# A nanobody against a bacterial YcfA-like protein

Target, YcfA-like protein: MHRLNKIQKILKTYKLQVVNTKKGKHPFKVKGIILGTTRHHTYPLKVHGKNPEISKSYLNGIIEEFNLPGNAFTT

Starting nanobody, numbered sequentially like the target: QVQLQESGGGLVQPGGSLRLSCAASGSISNWNRAGWYRQTPGNQRELVATITSLGRTDYADSLKGRFTISRENAENTVYLQMNSLKPEDTAIYYCKYRIVYAGGVVINYWGQGTQVTVSS

All structures and binding outcomes here come from computational prediction, not from measurement.

## The three binding loops

What does the binder mutation pair p.Arg33Met/p.Leu54Asn do? It ranks worse than the starting design, which remains the incumbent, or best design so far. In CDR1, Arg33 hydrogen-bonds to target Asn67; in CDR2, Leu54 rests against the helical target residues Asn60, Ile63 and Glu64. The variant cannot be placed reliably, so its contacts are unknown.

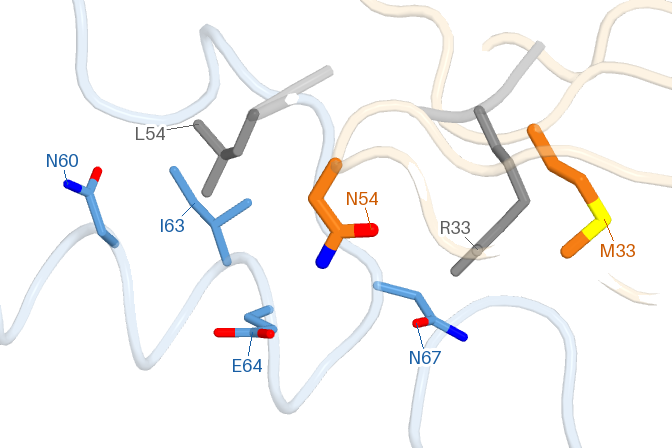
p.Arg33Met/p.Leu54Asn near target Asn60, Ile63, Glu64 and Asn67, with old side chains gray, new ones orange and target residues blue. Throughout, dashed lines are the polar contacts of just the one model drawn; the text follows the consensus of the predictions, so the two can differ.

How does p.Ala102Pro/p.Gly104Ala fare in CDR3? Predicted affinity increases, and both mutations are kept. Gly104 only grazes the target, whereas Ala104 packs against target Tyr14 and Lys15. Pro102, like the alanine before it, stays at the fringe near target Thr13. The added methyl contact or a stiffer loop could explain the gain.

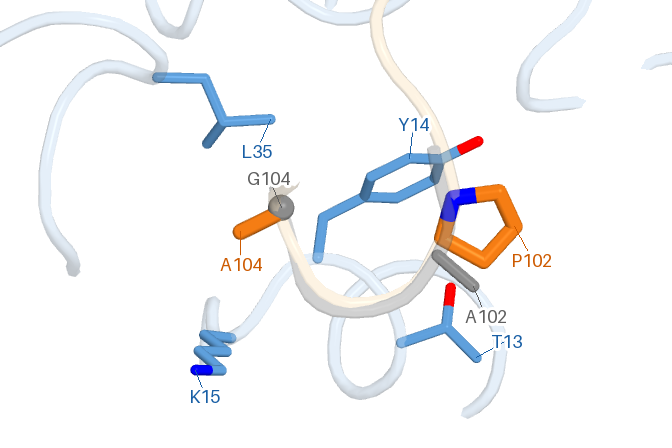
p.Ala102Pro/p.Gly104Ala beside target Thr13, Tyr14, Lys15 and Leu35.

What follows from p.Ser53Thr/p.Arg98Tyr? Computed binding is about level, so the incumbent stays. Thr53 in CDR2 trades serine's hydrogen bond to the backbone of target Gly70 for packing there. In CDR3, Arg98 only brushes target Asn67, while Tyr98 hydrogen-bonds to the backbone of target Leu35 and Gly36. These changes may offset each other.

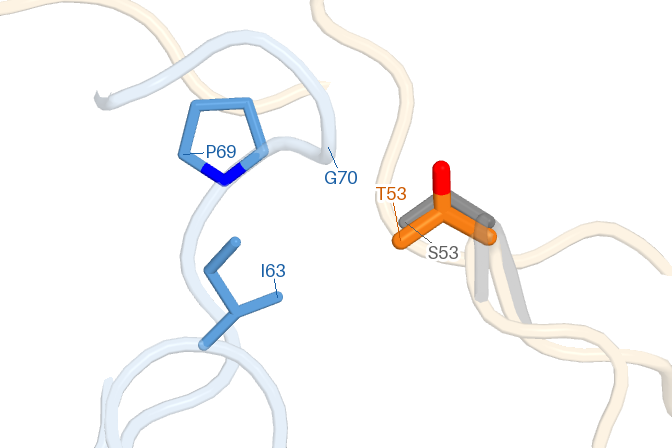
p.Ser53Thr beside target Ile63, Pro69 and Gly70.

## Around the target's Asn67–Asn71 loop

What happens with p.Asn32Thr/p.Leu54Met? There is a large predicted loss, and the pair is dropped. Asn32 in CDR1 lies against target Asn67 and hydrogen-bonds to the backbone of target Leu68. Shorter threonine may not reach, and flexible methionine may fit the helix less well than leucine, but no dependable structure emerges to check either idea.

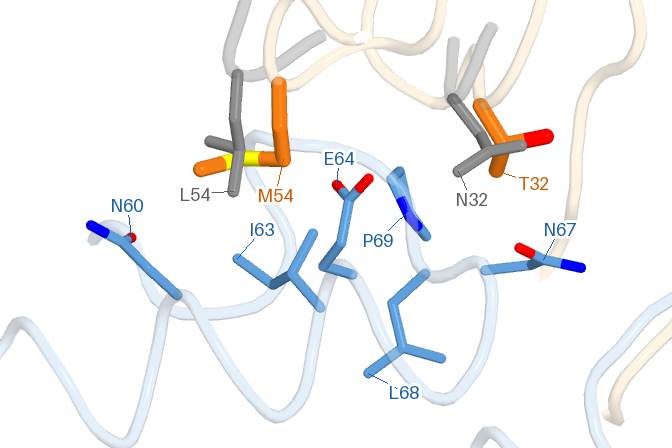
p.Asn32Thr/p.Leu54Met near target Asn60, Ile63, Glu64 and Asn67 to Pro69.

Where does p.Asn32Val/p.Arg33Gln rank? Worse than the incumbent. Val32 packs along target Asn67, Leu68 and Pro69 but cannot make asparagine's side-chain hydrogen bond. Gln33 loses arginine's bond to target Asn67, and binder Trp31 loses its backbone bond to target Gly70. The extra packing apparently fails to repay these polar contacts.

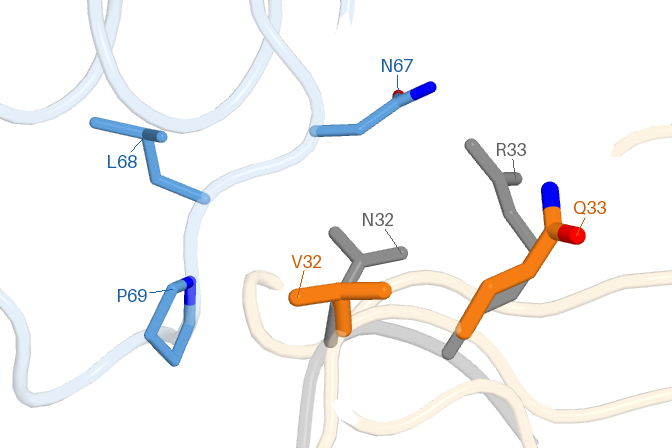
p.Asn32Val/p.Arg33Gln beside target Asn67, Leu68 and Pro69.

What comes of p.Thr52Ile/p.Ser53Val/p.Pro102Met? Computed binding goes down sharply, with no trustworthy placement, and the incumbent stays. The step removes the CDR2 hydroxyls through which Thr52 bonds to target Glu64 and Ser53 to the backbone of target Gly70. It also frees CDR3 from proline's constraint, so the cause cannot be singled out.

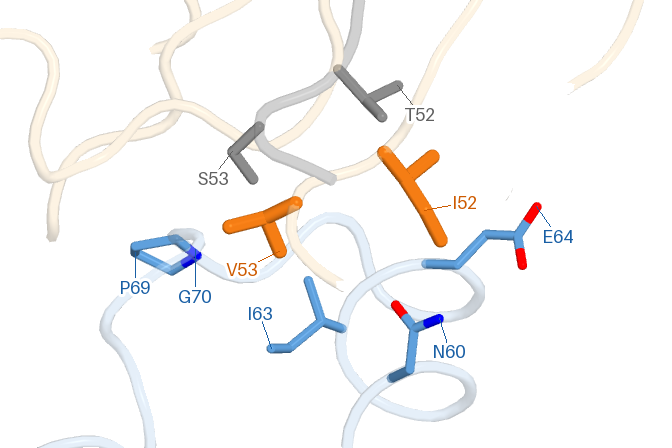
p.Thr52Ile/p.Ser53Val near target Asn60, Ile63, Glu64, Pro69 and Gly70.

How does p.Ser29Glu/p.Thr52Gly/p.Arg98Glu compare? It brings a large predicted gain and becomes the incumbent. The mutated residues explain little directly: Glu29 in CDR1 keeps serine's backbone bond to target Asn71, Gly52 gives up the bond to target Glu64, and Glu98 merely skims target Gly36.

Their neighbors shift, however. Binder Asn32 now packs against target Leu68 and Pro69, and Ser53 replaces it in bonding to the Leu68 backbone, while binder Trp31 and Gly103 lose their backbone bonds to the target. Removing the side chain at 52 may let the loops settle differently, and the added negative charge may suit this lysine-rich target.

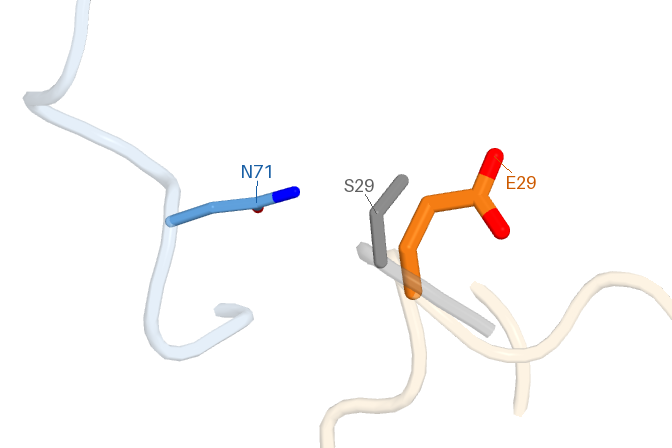
p.Ser29Glu beside target Asn71.

What is the effect of p.Ser53Trp/p.Gly103Lys? Predicted affinity decreases steeply, and neither mutation is kept. Ser53 bonds to the backbone of target Leu68 and Gly70 and lies against Pro69; Trp53 only leans on Gly70. Binder Asn30 also loses its bond to target Asn71. Lys103 remains as peripheral as glycine, near target Thr13 and Lys15, so the bulky ring at 53 is the likelier cause.

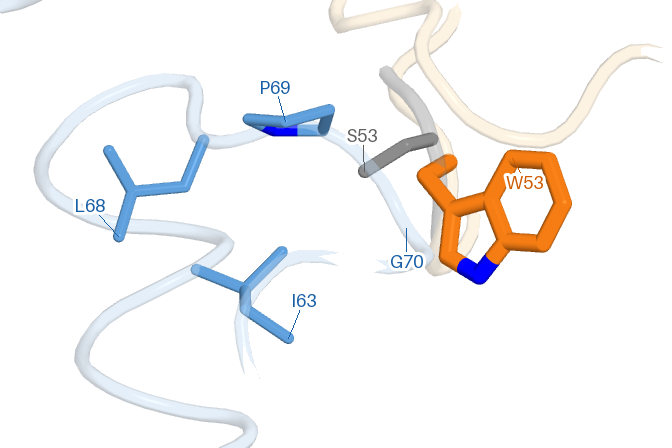
p.Ser53Trp beside target Ile63 and Leu68 to Gly70.

## The Asn60–Glu65 helix and its neighbors

What does p.Leu54Phe/p.Ala104Gly yield? A large predicted loss, which leaves the incumbent in place. Phe54 keeps leucine's partners and adds target Gly70, but binder Arg56 loses its salt bridges to target Glu64 and Glu65. Gly104 swaps packing on target Tyr14 and Lys15 for a backbone bond to Thr13. The ring may displace CDR2, and the missing methyl may add to the cost.

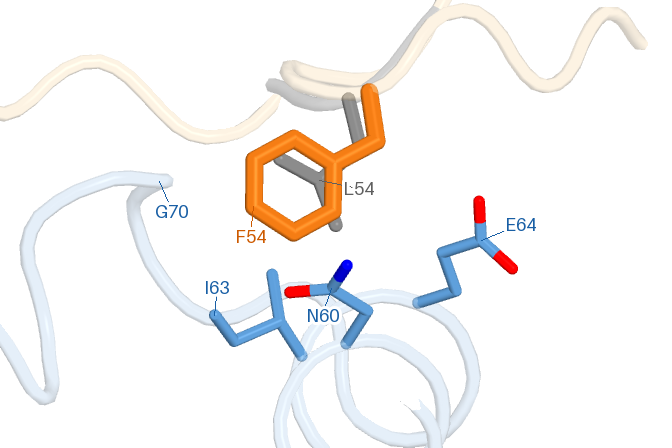
p.Leu54Phe against target Asn60, Ile63, Glu64 and Gly70.

And p.Leu54Tyr/p.Gly103Asn? This ranks far worse than the incumbent. Tyr54 hydrogen-bonds to target Asn60 and reaches Gly70 but no longer packs on Glu64, and binder Arg56 loses its bridge to that glutamate. Asn103 stays marginal. Together with the previous step, this suggests that an aromatic ring is too large at 54.

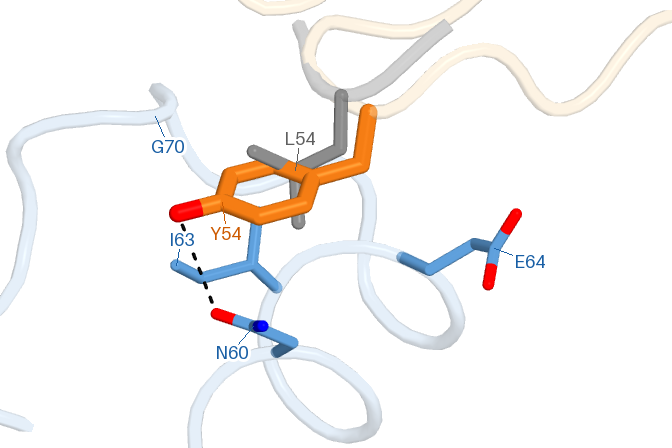
p.Leu54Tyr against target Asn60, Ile63, Glu64 and Gly70.

How does p.Asn32Ile/p.Leu54Ala/p.Ala104Leu turn out? Predicted affinity is essentially unchanged, and the incumbent stays. Ile32 loses the bond to the backbone of target Asn67, but both it and Leu104 extend their packing to target Leu35. Ala54 retains leucine's partners, and the binder backbone from 54 to 56 now bonds to target Glu64, although Arg56's bridge to it goes. A smaller side chain seems to let CDR2 approach the helix.

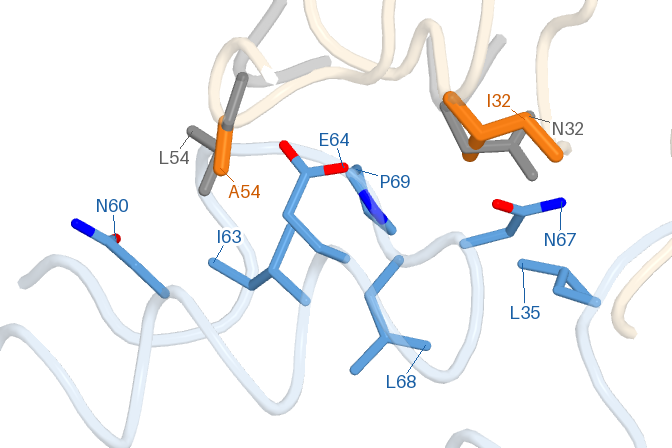
p.Asn32Ile/p.Leu54Ala near target Leu35, Asn60, Ile63, Glu64 and Asn67 to Pro69.

What about p.Arg56Lys/p.Glu98Phe? It ranks about level and is not adopted. Lys56 keeps the positive charge but only brushes target Glu64, without arginine's bridges to Glu64 and Glu65. Phe98 packs against target Gly36 and Asn67, where glutamate makes little contact. This may compensate; the salt bridges at least appear replaceable.

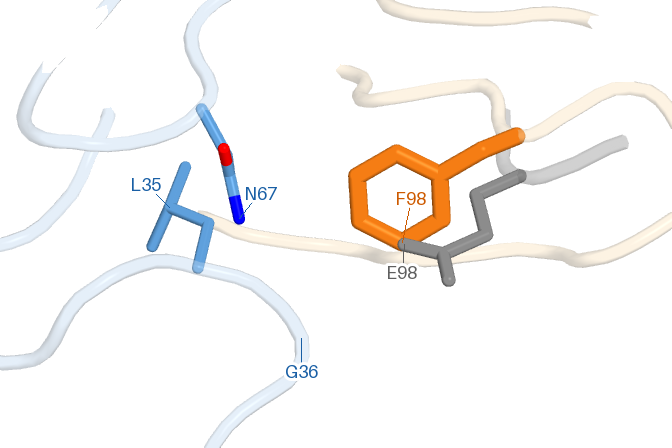
p.Glu98Phe beside target Leu35, Gly36 and Asn67.

## Between target Pro69 and Leu35

What results from p.Glu29Gln/p.Ser53Ile/p.Val106Thr? Predicted affinity decreases greatly, the variant has no reliable pose, and it is set aside. Glu29 bonds to target Asn71 through its backbone, which glutamine could also do. Ile53, however, has no hydroxyl for the backbone of target Leu68 and Gly70, and Thr106 brings a polar group to where Val106 of CDR3 packs against target Leu35 and Gly36.

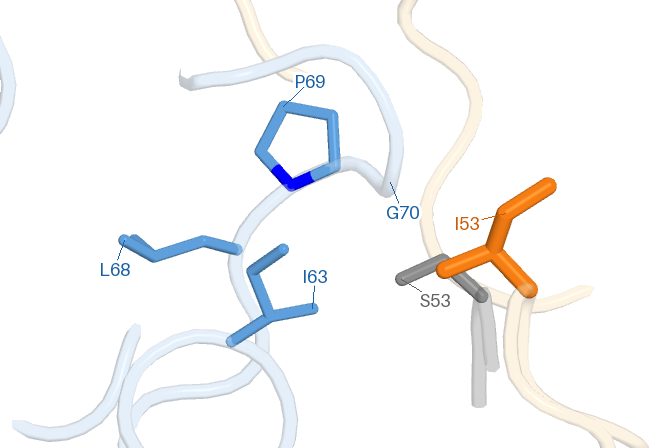
p.Ser53Ile near target Ile63 and Leu68 to Gly70.

What happens when p.Ser53Ile/p.Val106Met is tried? Computed binding again goes far down, without a credible placement. Glu29 is intact and 106 stays nonpolar, which casts suspicion on the shared Ile53 and its lost hydrogen bonds. Still, the longer Met106 could also fit poorly against target Leu35.

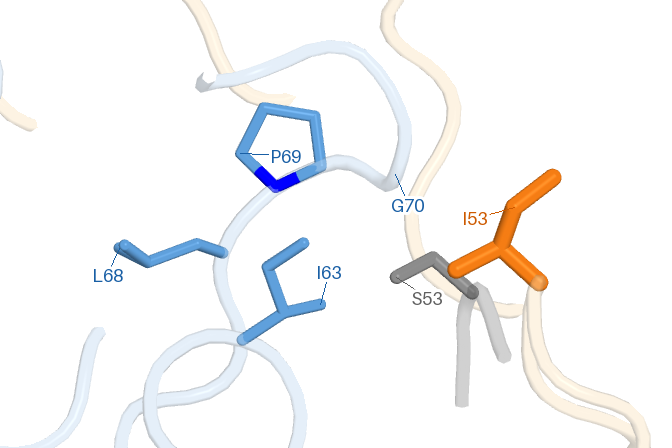
p.Ser53Ile beside the target's Ile63, Leu68, Pro69 and Gly70.

Where does p.Arg33Val/p.Ile99Val lead? To a predicted gain, and both mutations join the incumbent. By now Arg33 only skims target Gly36, Thr37 and Asn67, whereas Val33 packs against Asn67. Position 99 in CDR3 makes no lasting contact either way, and binder Arg56 keeps its bridge to target Glu65 but not to Glu64. A compact side chain at 33 may fit better, though Val99 could help indirectly.

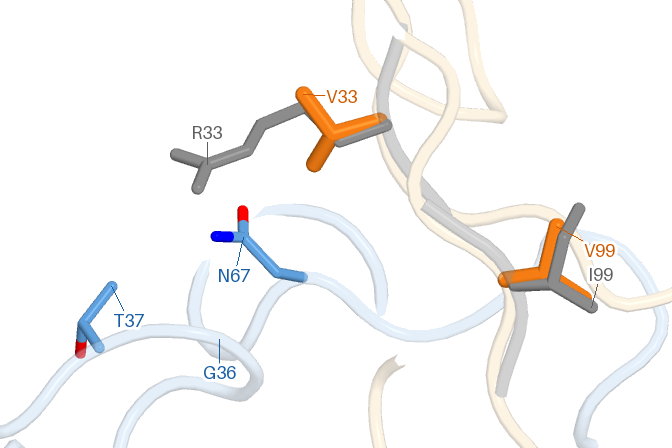
p.Arg33Val/p.Ile99Val near target Gly36, Thr37 and Asn67.

## CDR3 and the edges of the site

What does p.Val100Met/p.Gly103Asn/p.Val106Asn change? It ranks far worse and is discarded. Val100 packs against target Tyr14, Leu35 and Pro69; Met100 loses Pro69, and neither asparagine holds a steady contact. The binder shifts toward target Ile34, Thr37 and Arg39, and CDR1 lets go of target Asn71. The valines may together anchor its position.

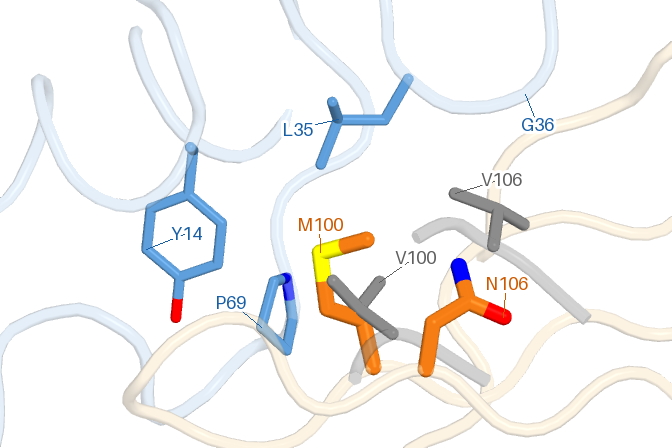
p.Val100Met/p.Val106Asn near target Tyr14, Leu35, Gly36 and Pro69.

How does p.Val33Leu/p.Arg56Tyr do? Predicted affinity decreases markedly, with no dependable pose, so the incumbent remains. Leucine may be too long for valine's place against target Asn67. Tyrosine cannot replace Arg56's salt bridge to target Glu65, and it removes a positive charge beside an acidic patch.

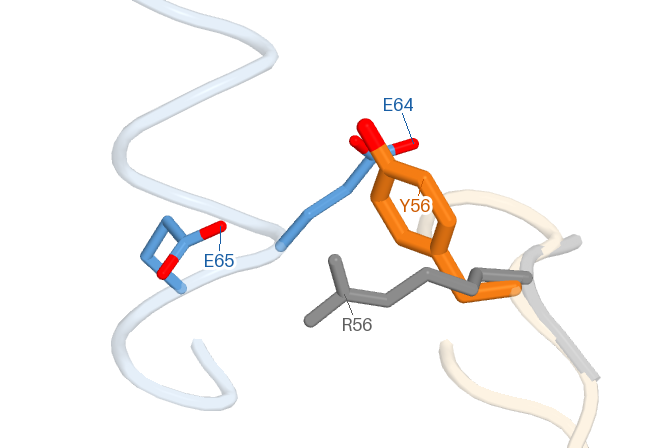
p.Arg56Tyr laid onto the earlier design's pose, beside target Glu64 and Glu65.

What is the outcome of p.Asn30Lys/p.Val100Leu/p.Gly103Val? A large predicted loss, and all three are dropped. Asn30 hydrogen-bonds to target Asn71, Val100 sits among target Tyr14, Leu35 and Pro69, and Gly103 may allow a backbone shape that valine resists. With the variant's position unresolved, any of them could be responsible.

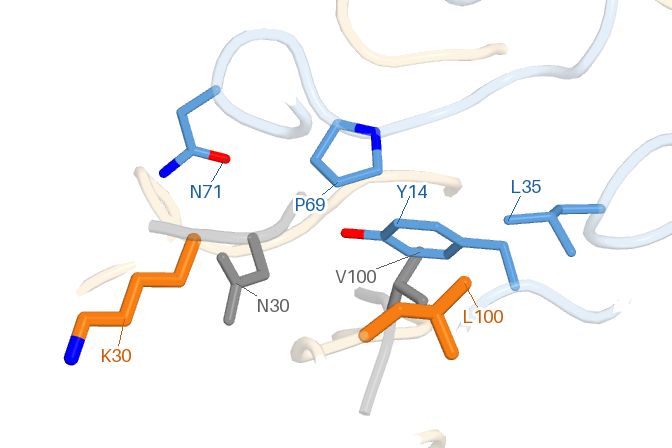
p.Asn30Lys/p.Val100Leu near target Tyr14, Leu35, Pro69 and Asn71.

How does p.Arg56His/p.Val106His perform? Computed binding goes down heavily, no convincing pose appears, and the incumbent stays. Histidine is shorter than arginine and mostly neutral, so it probably pairs poorly with target Glu65. At 106, its polar ring replaces valine's compact contact with target Leu35 and Gly36.

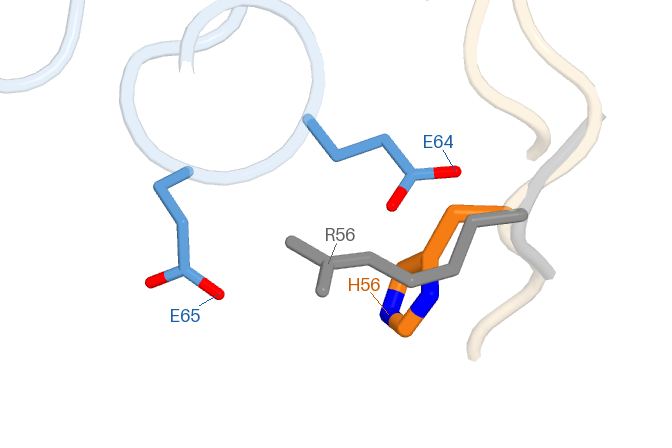
p.Arg56His laid onto the earlier design's pose, beside target Glu64 and Glu65.

## The whole interface

The best design carries p.Ser29Glu/p.Arg33Val/p.Thr52Gly/p.Arg98Glu/p.Ile99Val/p.Ala102Pro/p.Gly104Ala. It ranks far better than the start, and its interface is predicted with confidence.

Its sequence is: QVQLQESGGGLVQPGGSLRLSCAASGSIENWNVAGWYRQTPGNQRELVATIGSLGRTDYADSLKGRFTISRENAENTVYLQMNSLKPEDTAIYYCKYEVVYPGAVVINYWGQGTQVTVSS

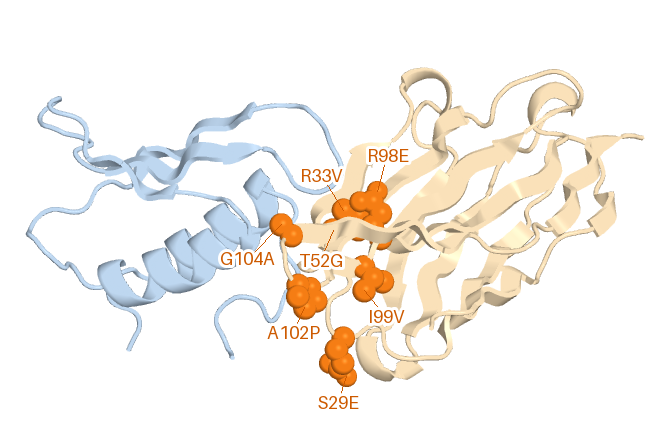
The final complex, with the target pale blue, the binder pale orange and side chains that differ from the start as orange spheres.

What do the predictions favor against this target? Since every step combines mutations, the preferences are inferred. Along the target's Asn67–Asn71 loop, they favor small polar groups at binder Asn30, Asn32 and Ser53, the last two bonding to exposed backbone, with compact Val33 alongside and Gly52 making room. Ile32 and Thr53 are each tolerated in one combination.

Against the target helix, they favor leucine at binder position 54, with alanine tolerated, and a long, positive side chain at 56 facing Glu64 and Glu65. Over target Tyr14, Lys15, Leu35 and Pro69, they favor modest nonpolar residues: binder Val100, Ala104 and Val106, in a loop containing Pro102 and Gly103. Glu29 and Glu98 accompany the largest predicted gain, though contacts do not show why.

The changes to avoid are large or purely nonpolar side chains at binder position 53, aromatic rings at 54 or 56, and replacements of Val100, Gly103 or Val106, all of which appear only in designs with large predicted losses.